The surface this antibody covers on penicillin-binding protein 1C of Enterobacteriaceae is built from β-strands and their neighboring loops. The binder is an Fv, a pair of heavy-chain and light-chain variable domains, numbered sequentially along each chain rather than by an antibody convention. All structures and binding effects here are computed, not measured, and may be mistaken.

Target: MPAASDHCPPLQGNDAAPLMLSGVRDGAVIRQLPGQENVTLPVSTTGGKGRRWWFLNGEPVNGENNRLSLLLNIAGRYQLVVMDESGLVAAVNFELIR

Starting design: VH: QVQLQESGPGLVKPSQTLSLTCSFSGFSLNTGDIIVGWIRQPSGKGLEWLAYIASNVPDGYNPSLKSRLTISKDTSKNQVSLKITSVTAADTAVYFCARADVLDIGYWGQGTLVTVSS VL: DIQMTQSTSSLSASVGDRVTITCRASQRINNLLAWYQQKPGKAVKLLIYYANTLQSGVPSRFSGSGSGTDYTLTISSLQQEDFATYFCQQSQLLPWTFGQGTKLEIK

The first mutant carries heavy-chain Val102Leu, in CDR-H3, where valine rests against target Val81. The model predicts greatly improved binding. Leucine keeps that contact and also reaches target Phe55 and Met83, while light-chain Leu94 gains a backbone hydrogen bond with target Gly87. The longer side chain probably fills this hydrophobic patch more completely, and the substitution is carried forward.

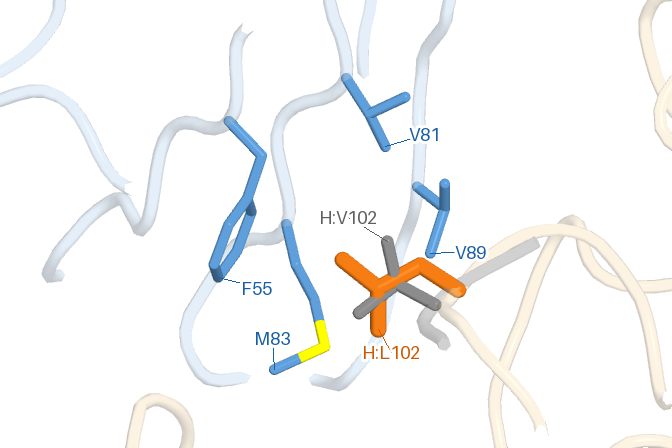
Heavy-chain Val102Leu, with the old side chain gray, the new one orange, and target Phe55, Val81, Met83 and Val89 blue. Dashes in these pictures mark polar contacts in a single prediction; a bond that most other predictions lack is treated as absent in the text.

Light-chain Gln92Val changes a CDR-L3 residue that hydrogen-bonds to the backbone of target Val89 through both its backbone and its side chain. It likely leaves complex formation about the same. Valine retains only the backbone pairing, suggesting that the glutamine amide adds little. Gln92 stays.

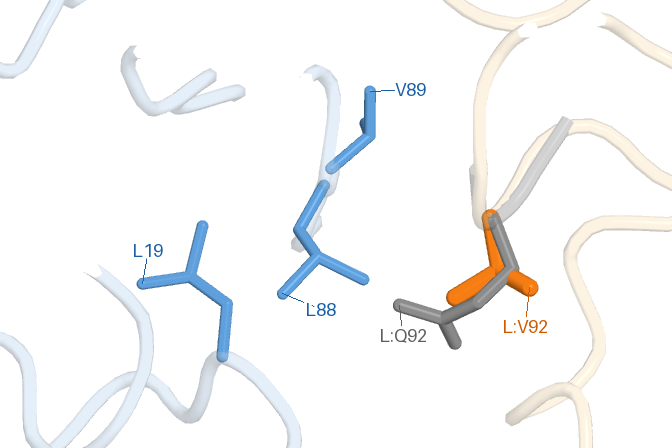
Light-chain Gln92Val beside target Leu19, Leu88 and Val89.

Light-chain Leu32Phe replaces a CDR-L1 leucine lying against target Val89. This mutant is predicted to engage the target far less strongly than the best design so far. No reliable bound arrangement emerges, so contacts cannot explain the loss, though a rigid ring may fit poorly where leucine sits.

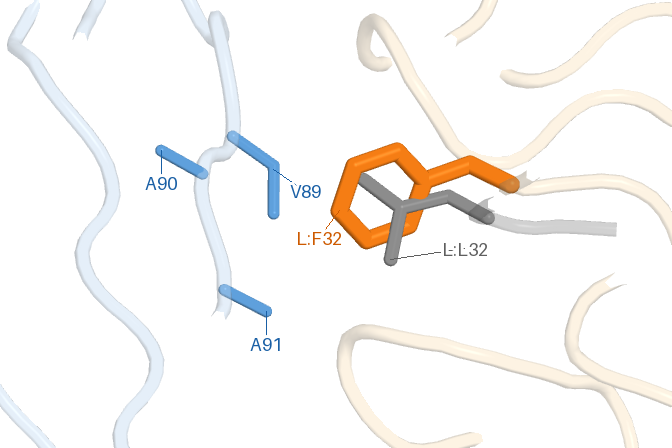
Light-chain Leu32Phe with target Val89, Ala90 and Ala91.

Heavy-chain Pro58Leu alters CDR-H2 where proline meets target Trp53. The model predicts severely impaired binding and cannot place the antibody with confidence. Proline may both shape the loop and offer a compact surface to the tryptophan ring.

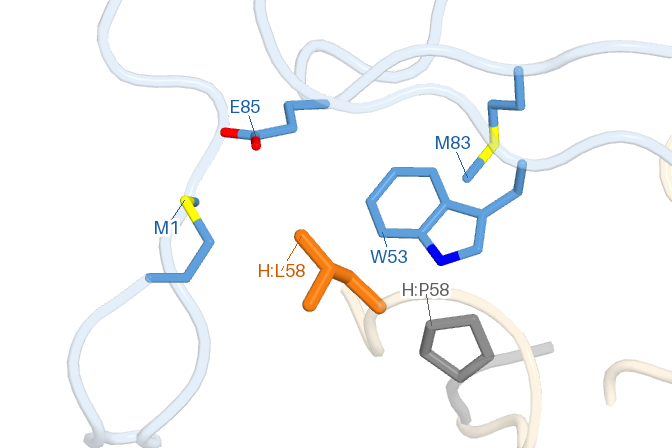
Heavy-chain Pro58Leu with target Met1, Trp53, Met83 and Glu85.

Light-chain Gln92Tyr returns to the glutamine bonded to target Val89. Complex formation is likely little affected. Tyrosine preserves the backbone pairing and touches target Leu88, and light-chain Leu94 reaches target Met83. As with valine, the backbone seems to matter more than the side chain, and glutamine remains.

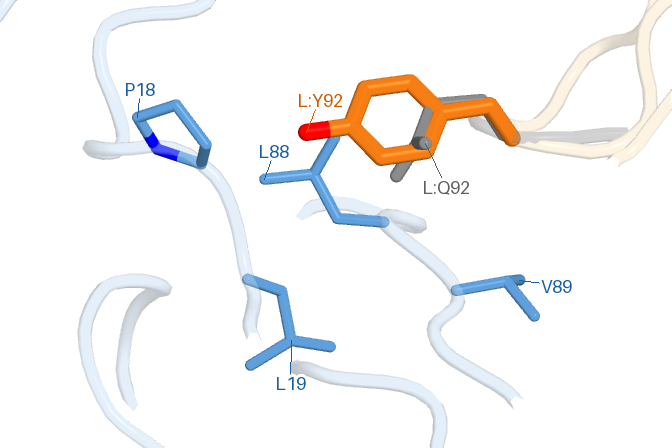
Light-chain Gln92Tyr near target Pro18, Leu19, Leu88 and Val89.

Light-chain Trp96Phe shrinks a CDR-L3 aromatic residue that has no stable contact with the target. The mutant is expected to bind more strongly than the best design so far, and it is kept. Phenylalanine makes no stable contact either, but heavy-chain Leu103 trades target Gln79 for Ala91, and light-chain Leu94 meets target Val89. The smaller ring may let its neighbors settle differently.

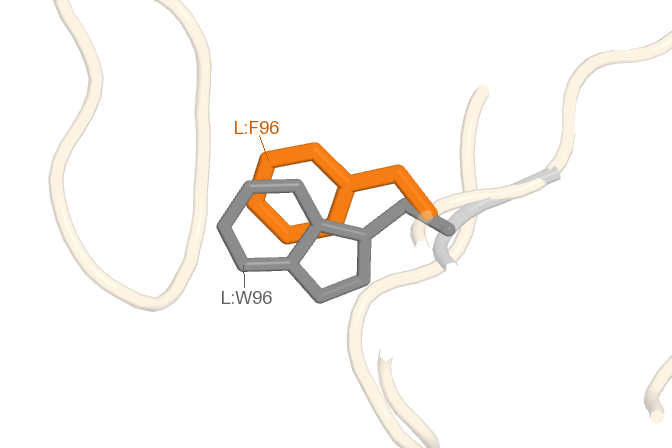
Light-chain Trp96Phe, with no target residue close enough to draw.

The next mutant pairs heavy-chain Gly32Glu with light-chain Ser91Arg. The CDR-H1 glycine grazes target Phe55, Gly58, Glu59 and Pro60, and the CDR-L3 serine grazes target Val89. Modelled binding is greatly impaired. The antibody shifts, bringing the glutamate against target Trp53 and the arginine against Val89. Despite new light-chain contacts with target Pro18 and Ala91, heavy-chain Asp33 loses target Gly58 and heavy-chain Asn56 loses target Phe55. Large charged side chains may crowd these sites, but neither can be blamed alone.

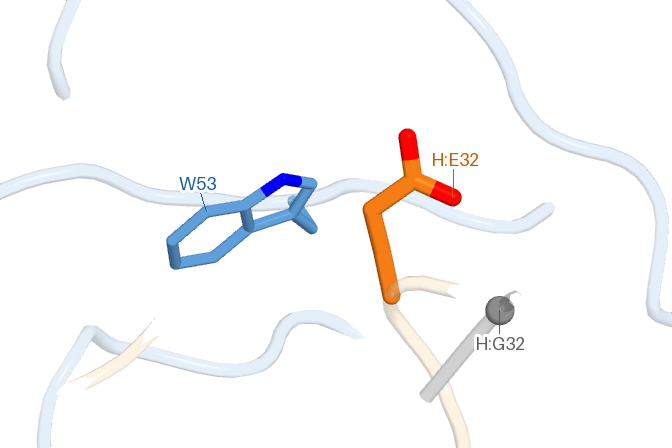
Heavy-chain Gly32Glu near target Trp53, with the old binder laid onto the new pose.

Heavy-chain Gly32Ser and Leu103Gln change that same glycine and a CDR-H3 leucine resting on target Val81 and Ala91. Together they likely disfavor complex formation by a wide margin. No dependable pose is found. A polar amide may suit that nonpolar surface poorly, or position 32 may lack room for a side chain.

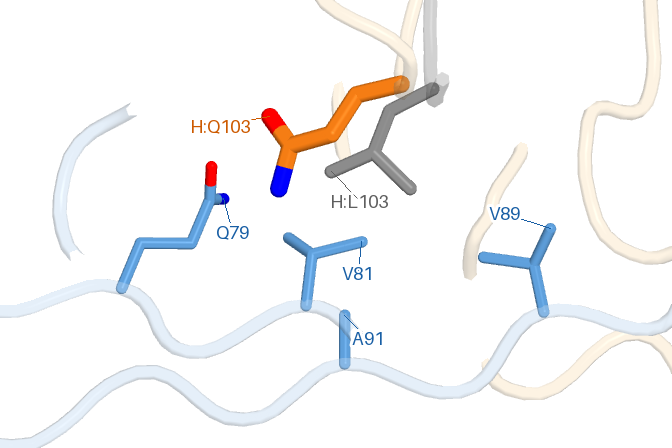
Heavy-chain Leu103Gln laid onto the earlier design's pose, with target Gln79, Val81, Val89 and Ala91.

Heavy-chain Ile35Leu, in CDR-H1, comes with heavy-chain Asp104Gly, in CDR-H3; neither original residue touches the target consistently. The mutant is predicted to bind more strongly than the best design so far, and both substitutions are kept. The new residues also lack steady contacts. Heavy-chain Leu103 returns from target Ala91 to Gln79, light-chain Tyr50 picks up Ala91, and light-chain Leu94 leaves target Val89. The benefit is presumably indirect, perhaps through loop shape, and cannot be assigned to either substitution.

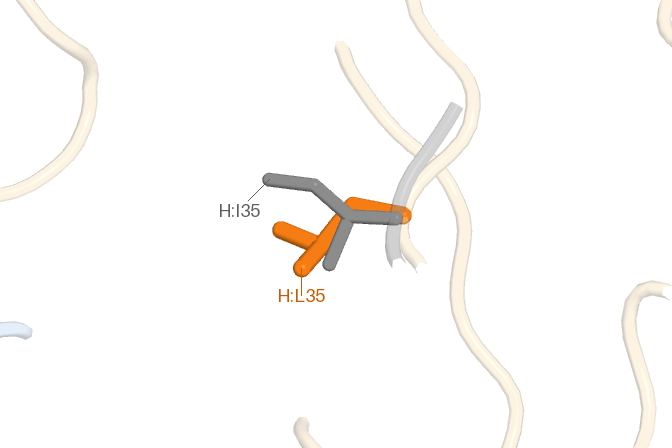
Heavy-chain Ile35Leu, with no target residue within drawing range.

Light-chain Leu32Tyr and Tyr50Lys are tried together. The leucine touches target Val89, while the CDR-L2 tyrosine lies against target Asp26, Ala91 and Asn93, hydrogen-bonding to Asp26 and the Ala91 backbone. The model predicts much poorer binding. Lysine forms a salt bridge with Asp26, both new residues bond to the Ala91 backbone, and the new tyrosine contacts target Ala90 and Ala91. However, the ring packing at position 50 disappears, and heavy-chain Leu103 leaves target Gln79 and Val81. Attractive new polar contacts apparently need not compensate for disturbed packing.

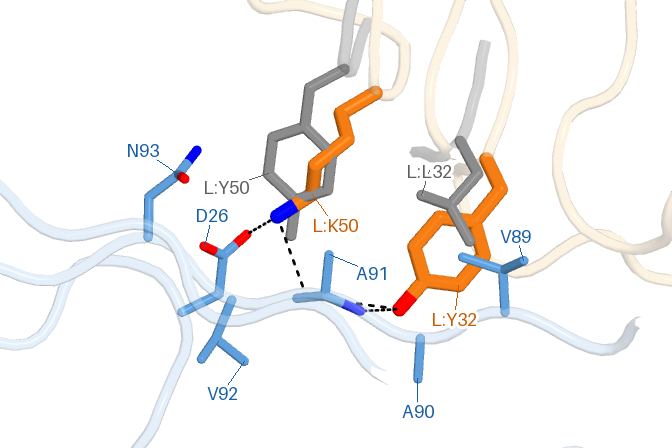
Light-chain Tyr50Lys and Leu32Tyr with target Asp26 and Val89 through Asn93.

Light-chain Asn31His changes a CDR-L1 residue that only brushes target Asp26. It likely leaves complex formation essentially unchanged. Histidine finds no lasting contact, consistent with a peripheral position, and asparagine stays.

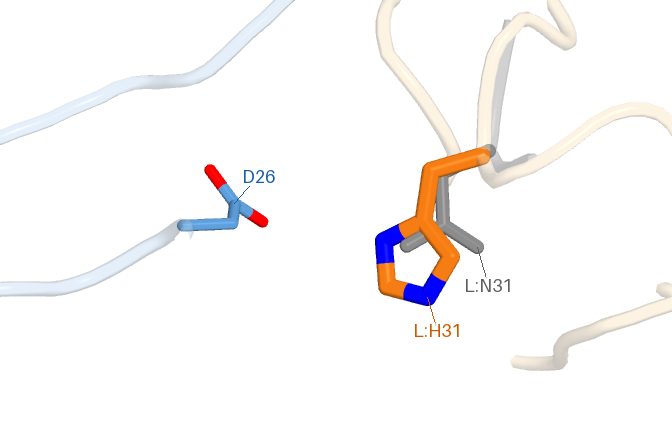
Light-chain Asn31His near target Asp26.

Heavy-chain Ala100Ser and Asp101Asn arrive with light-chain Ser91Thr. The two CDR-H3 residues have no stable target contact, and the light-chain serine skims target Val89. This mutant is expected to engage the target more strongly than the best design so far, and all three substitutions are carried forward. Their own contacts hardly change, but light-chain Phe96 now reaches Val89, and packing against target Gly87 passes from light-chain Leu93 to Leu94. A subtle resettling of CDR-L3 may explain the gain, though no single substitution is isolated.

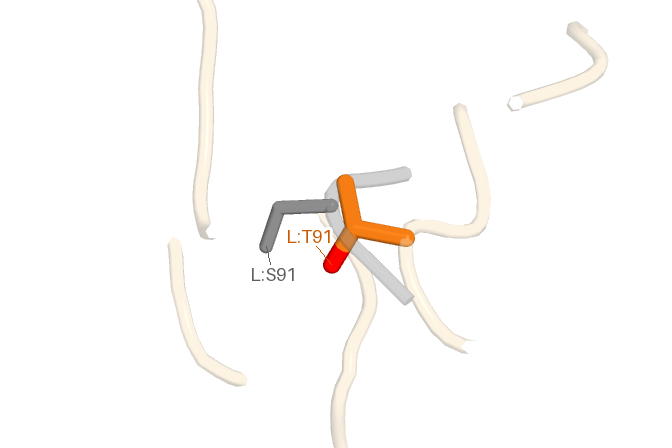
Light-chain Ser91Thr, with no target residue near enough to show.

Light-chain Leu32Thr and Pro95Arg replace the leucine on target Val89 and a CDR-L3 proline without steady target contact. Computed binding is impaired. Threonine scarcely reaches Val89, and arginine finds no partner. Val89 also loses its contact with light-chain Phe96 and its hydrogen bond to the light-chain Gln92 side chain. The shorter residue at 32, a loop loosened by losing proline, or both could be responsible.

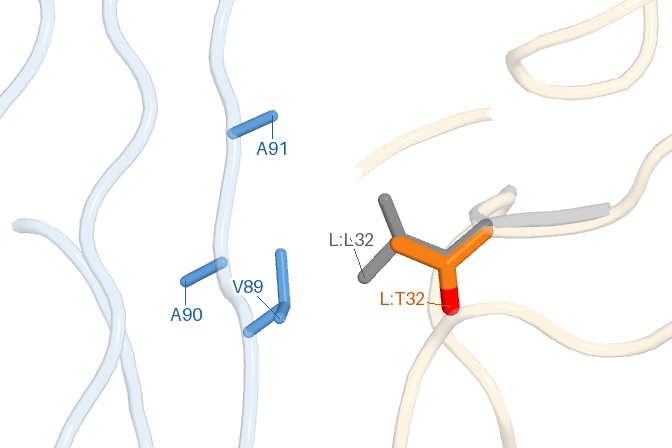
Light-chain Leu32Thr with target Val89, Ala90 and Ala91.

Light-chain Leu32Pro changes that same partner of target Val89 on its own. It likely disfavors complex formation strongly. Proline makes only glancing contact with Val89, and light-chain Tyr50 loses its hydrogen bond to target Asp26 and its packing against Asn93. Considering the other replacements here, leucine's size and shape seem well matched to the site.

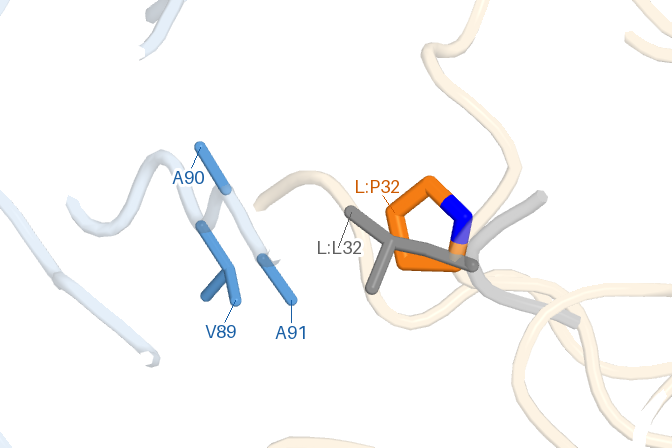
Light-chain Leu32Pro beside target Val89, Ala90 and Ala91.

Heavy-chain Tyr61Phe removes the hydroxyl from a CDR-H2 residue that touches target Pro10 and pairs its backbone with target Leu11. The mutant is predicted to bind about as strongly as the best design so far. Phenylalanine holds neither contact steadily, suggesting that they contribute little. Tyrosine is retained.

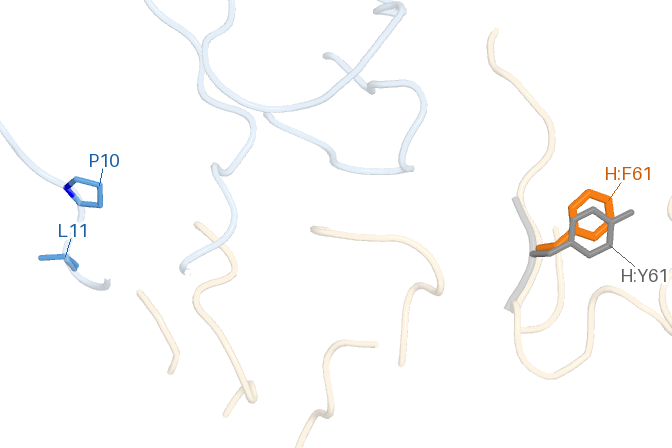
Heavy-chain Tyr61Phe with target Pro10 and Leu11.

Heavy-chain Asp33Gly strips the side chain from a CDR-H1 residue that rests on target Phe55 and Gly58 and shares a backbone hydrogen bond with Gly58. The model predicts weaker binding. Glycine merely brushes target Phe55, Gly58 and Pro60, and the bond is lost. Reduced packing and a more flexible backbone are plausible causes.

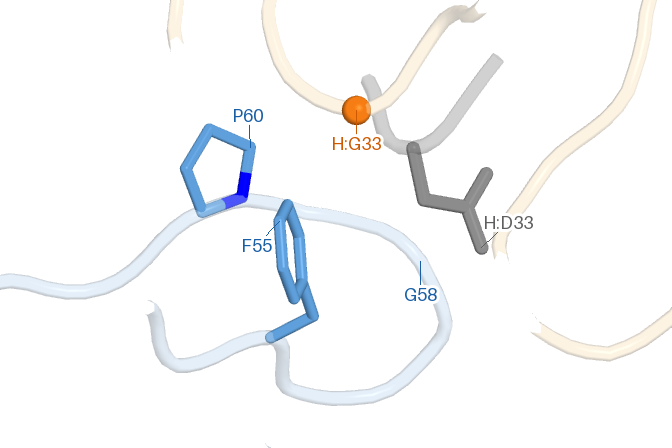
Heavy-chain Asp33Gly with target Phe55, Gly58 and Pro60.

The best design overall combines heavy-chain Ile35Leu, Ala100Ser, Asp101Asn, Val102Leu and Asp104Gly with light-chain Ser91Thr and Trp96Phe. It is predicted to bind far better than the starting design, with a confidently modelled interface.

Final design: VH: QVQLQESGPGLVKPSQTLSLTCSFSGFSLNTGDILVGWIRQPSGKGLEWLAYIASNVPDGYNPSLKSRLTISKDTSKNQVSLKITSVTAADTAVYFCARSNLLGIGYWGQGTLVTVSS VL: DIQMTQSTSSLSASVGDRVTITCRASQRINNLLAWYQQKPGKAVKLLIYYANTLQSGVPSRFSGSGSGTDYTLTISSLQQEDFATYFCQQTQLLPFTFGQGTKLEIK

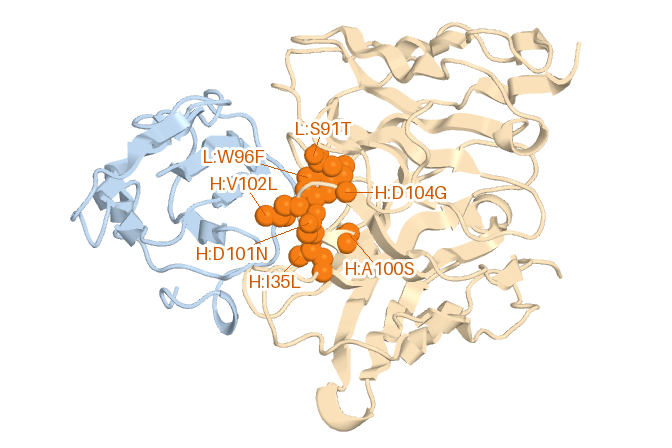
The whole final complex, with the target pale blue, the binder pale orange, and side chains that differ from the start as orange spheres.

Against this target, the predictions favor well-fitted nonpolar side chains over the strands: heavy-chain Leu102 on target Phe55, Val81 and Met83, heavy-chain Pro58 on target Trp53, and light-chain Leu32 on target Val89. Heavy-chain Leu103 and light-chain Tyr50 also look worth preserving, although each is changed only alongside another substitution. Backbone hydrogen bonds frame this packing, from heavy-chain Asp33 to target Gly58 and from light-chain residues 92 and 94 to target Val89 and Gly87.

Light-chain positions 31 and 92 and heavy-chain position 61 tolerate the replacements tried, and modest changes just outside the contact surface can improve predicted binding. The predictions argue against aromatic residues or proline at light-chain 32, leucine at heavy-chain 58, glycine at heavy-chain 33, and large charged residues placed together at heavy-chain 32 and light-chain 91.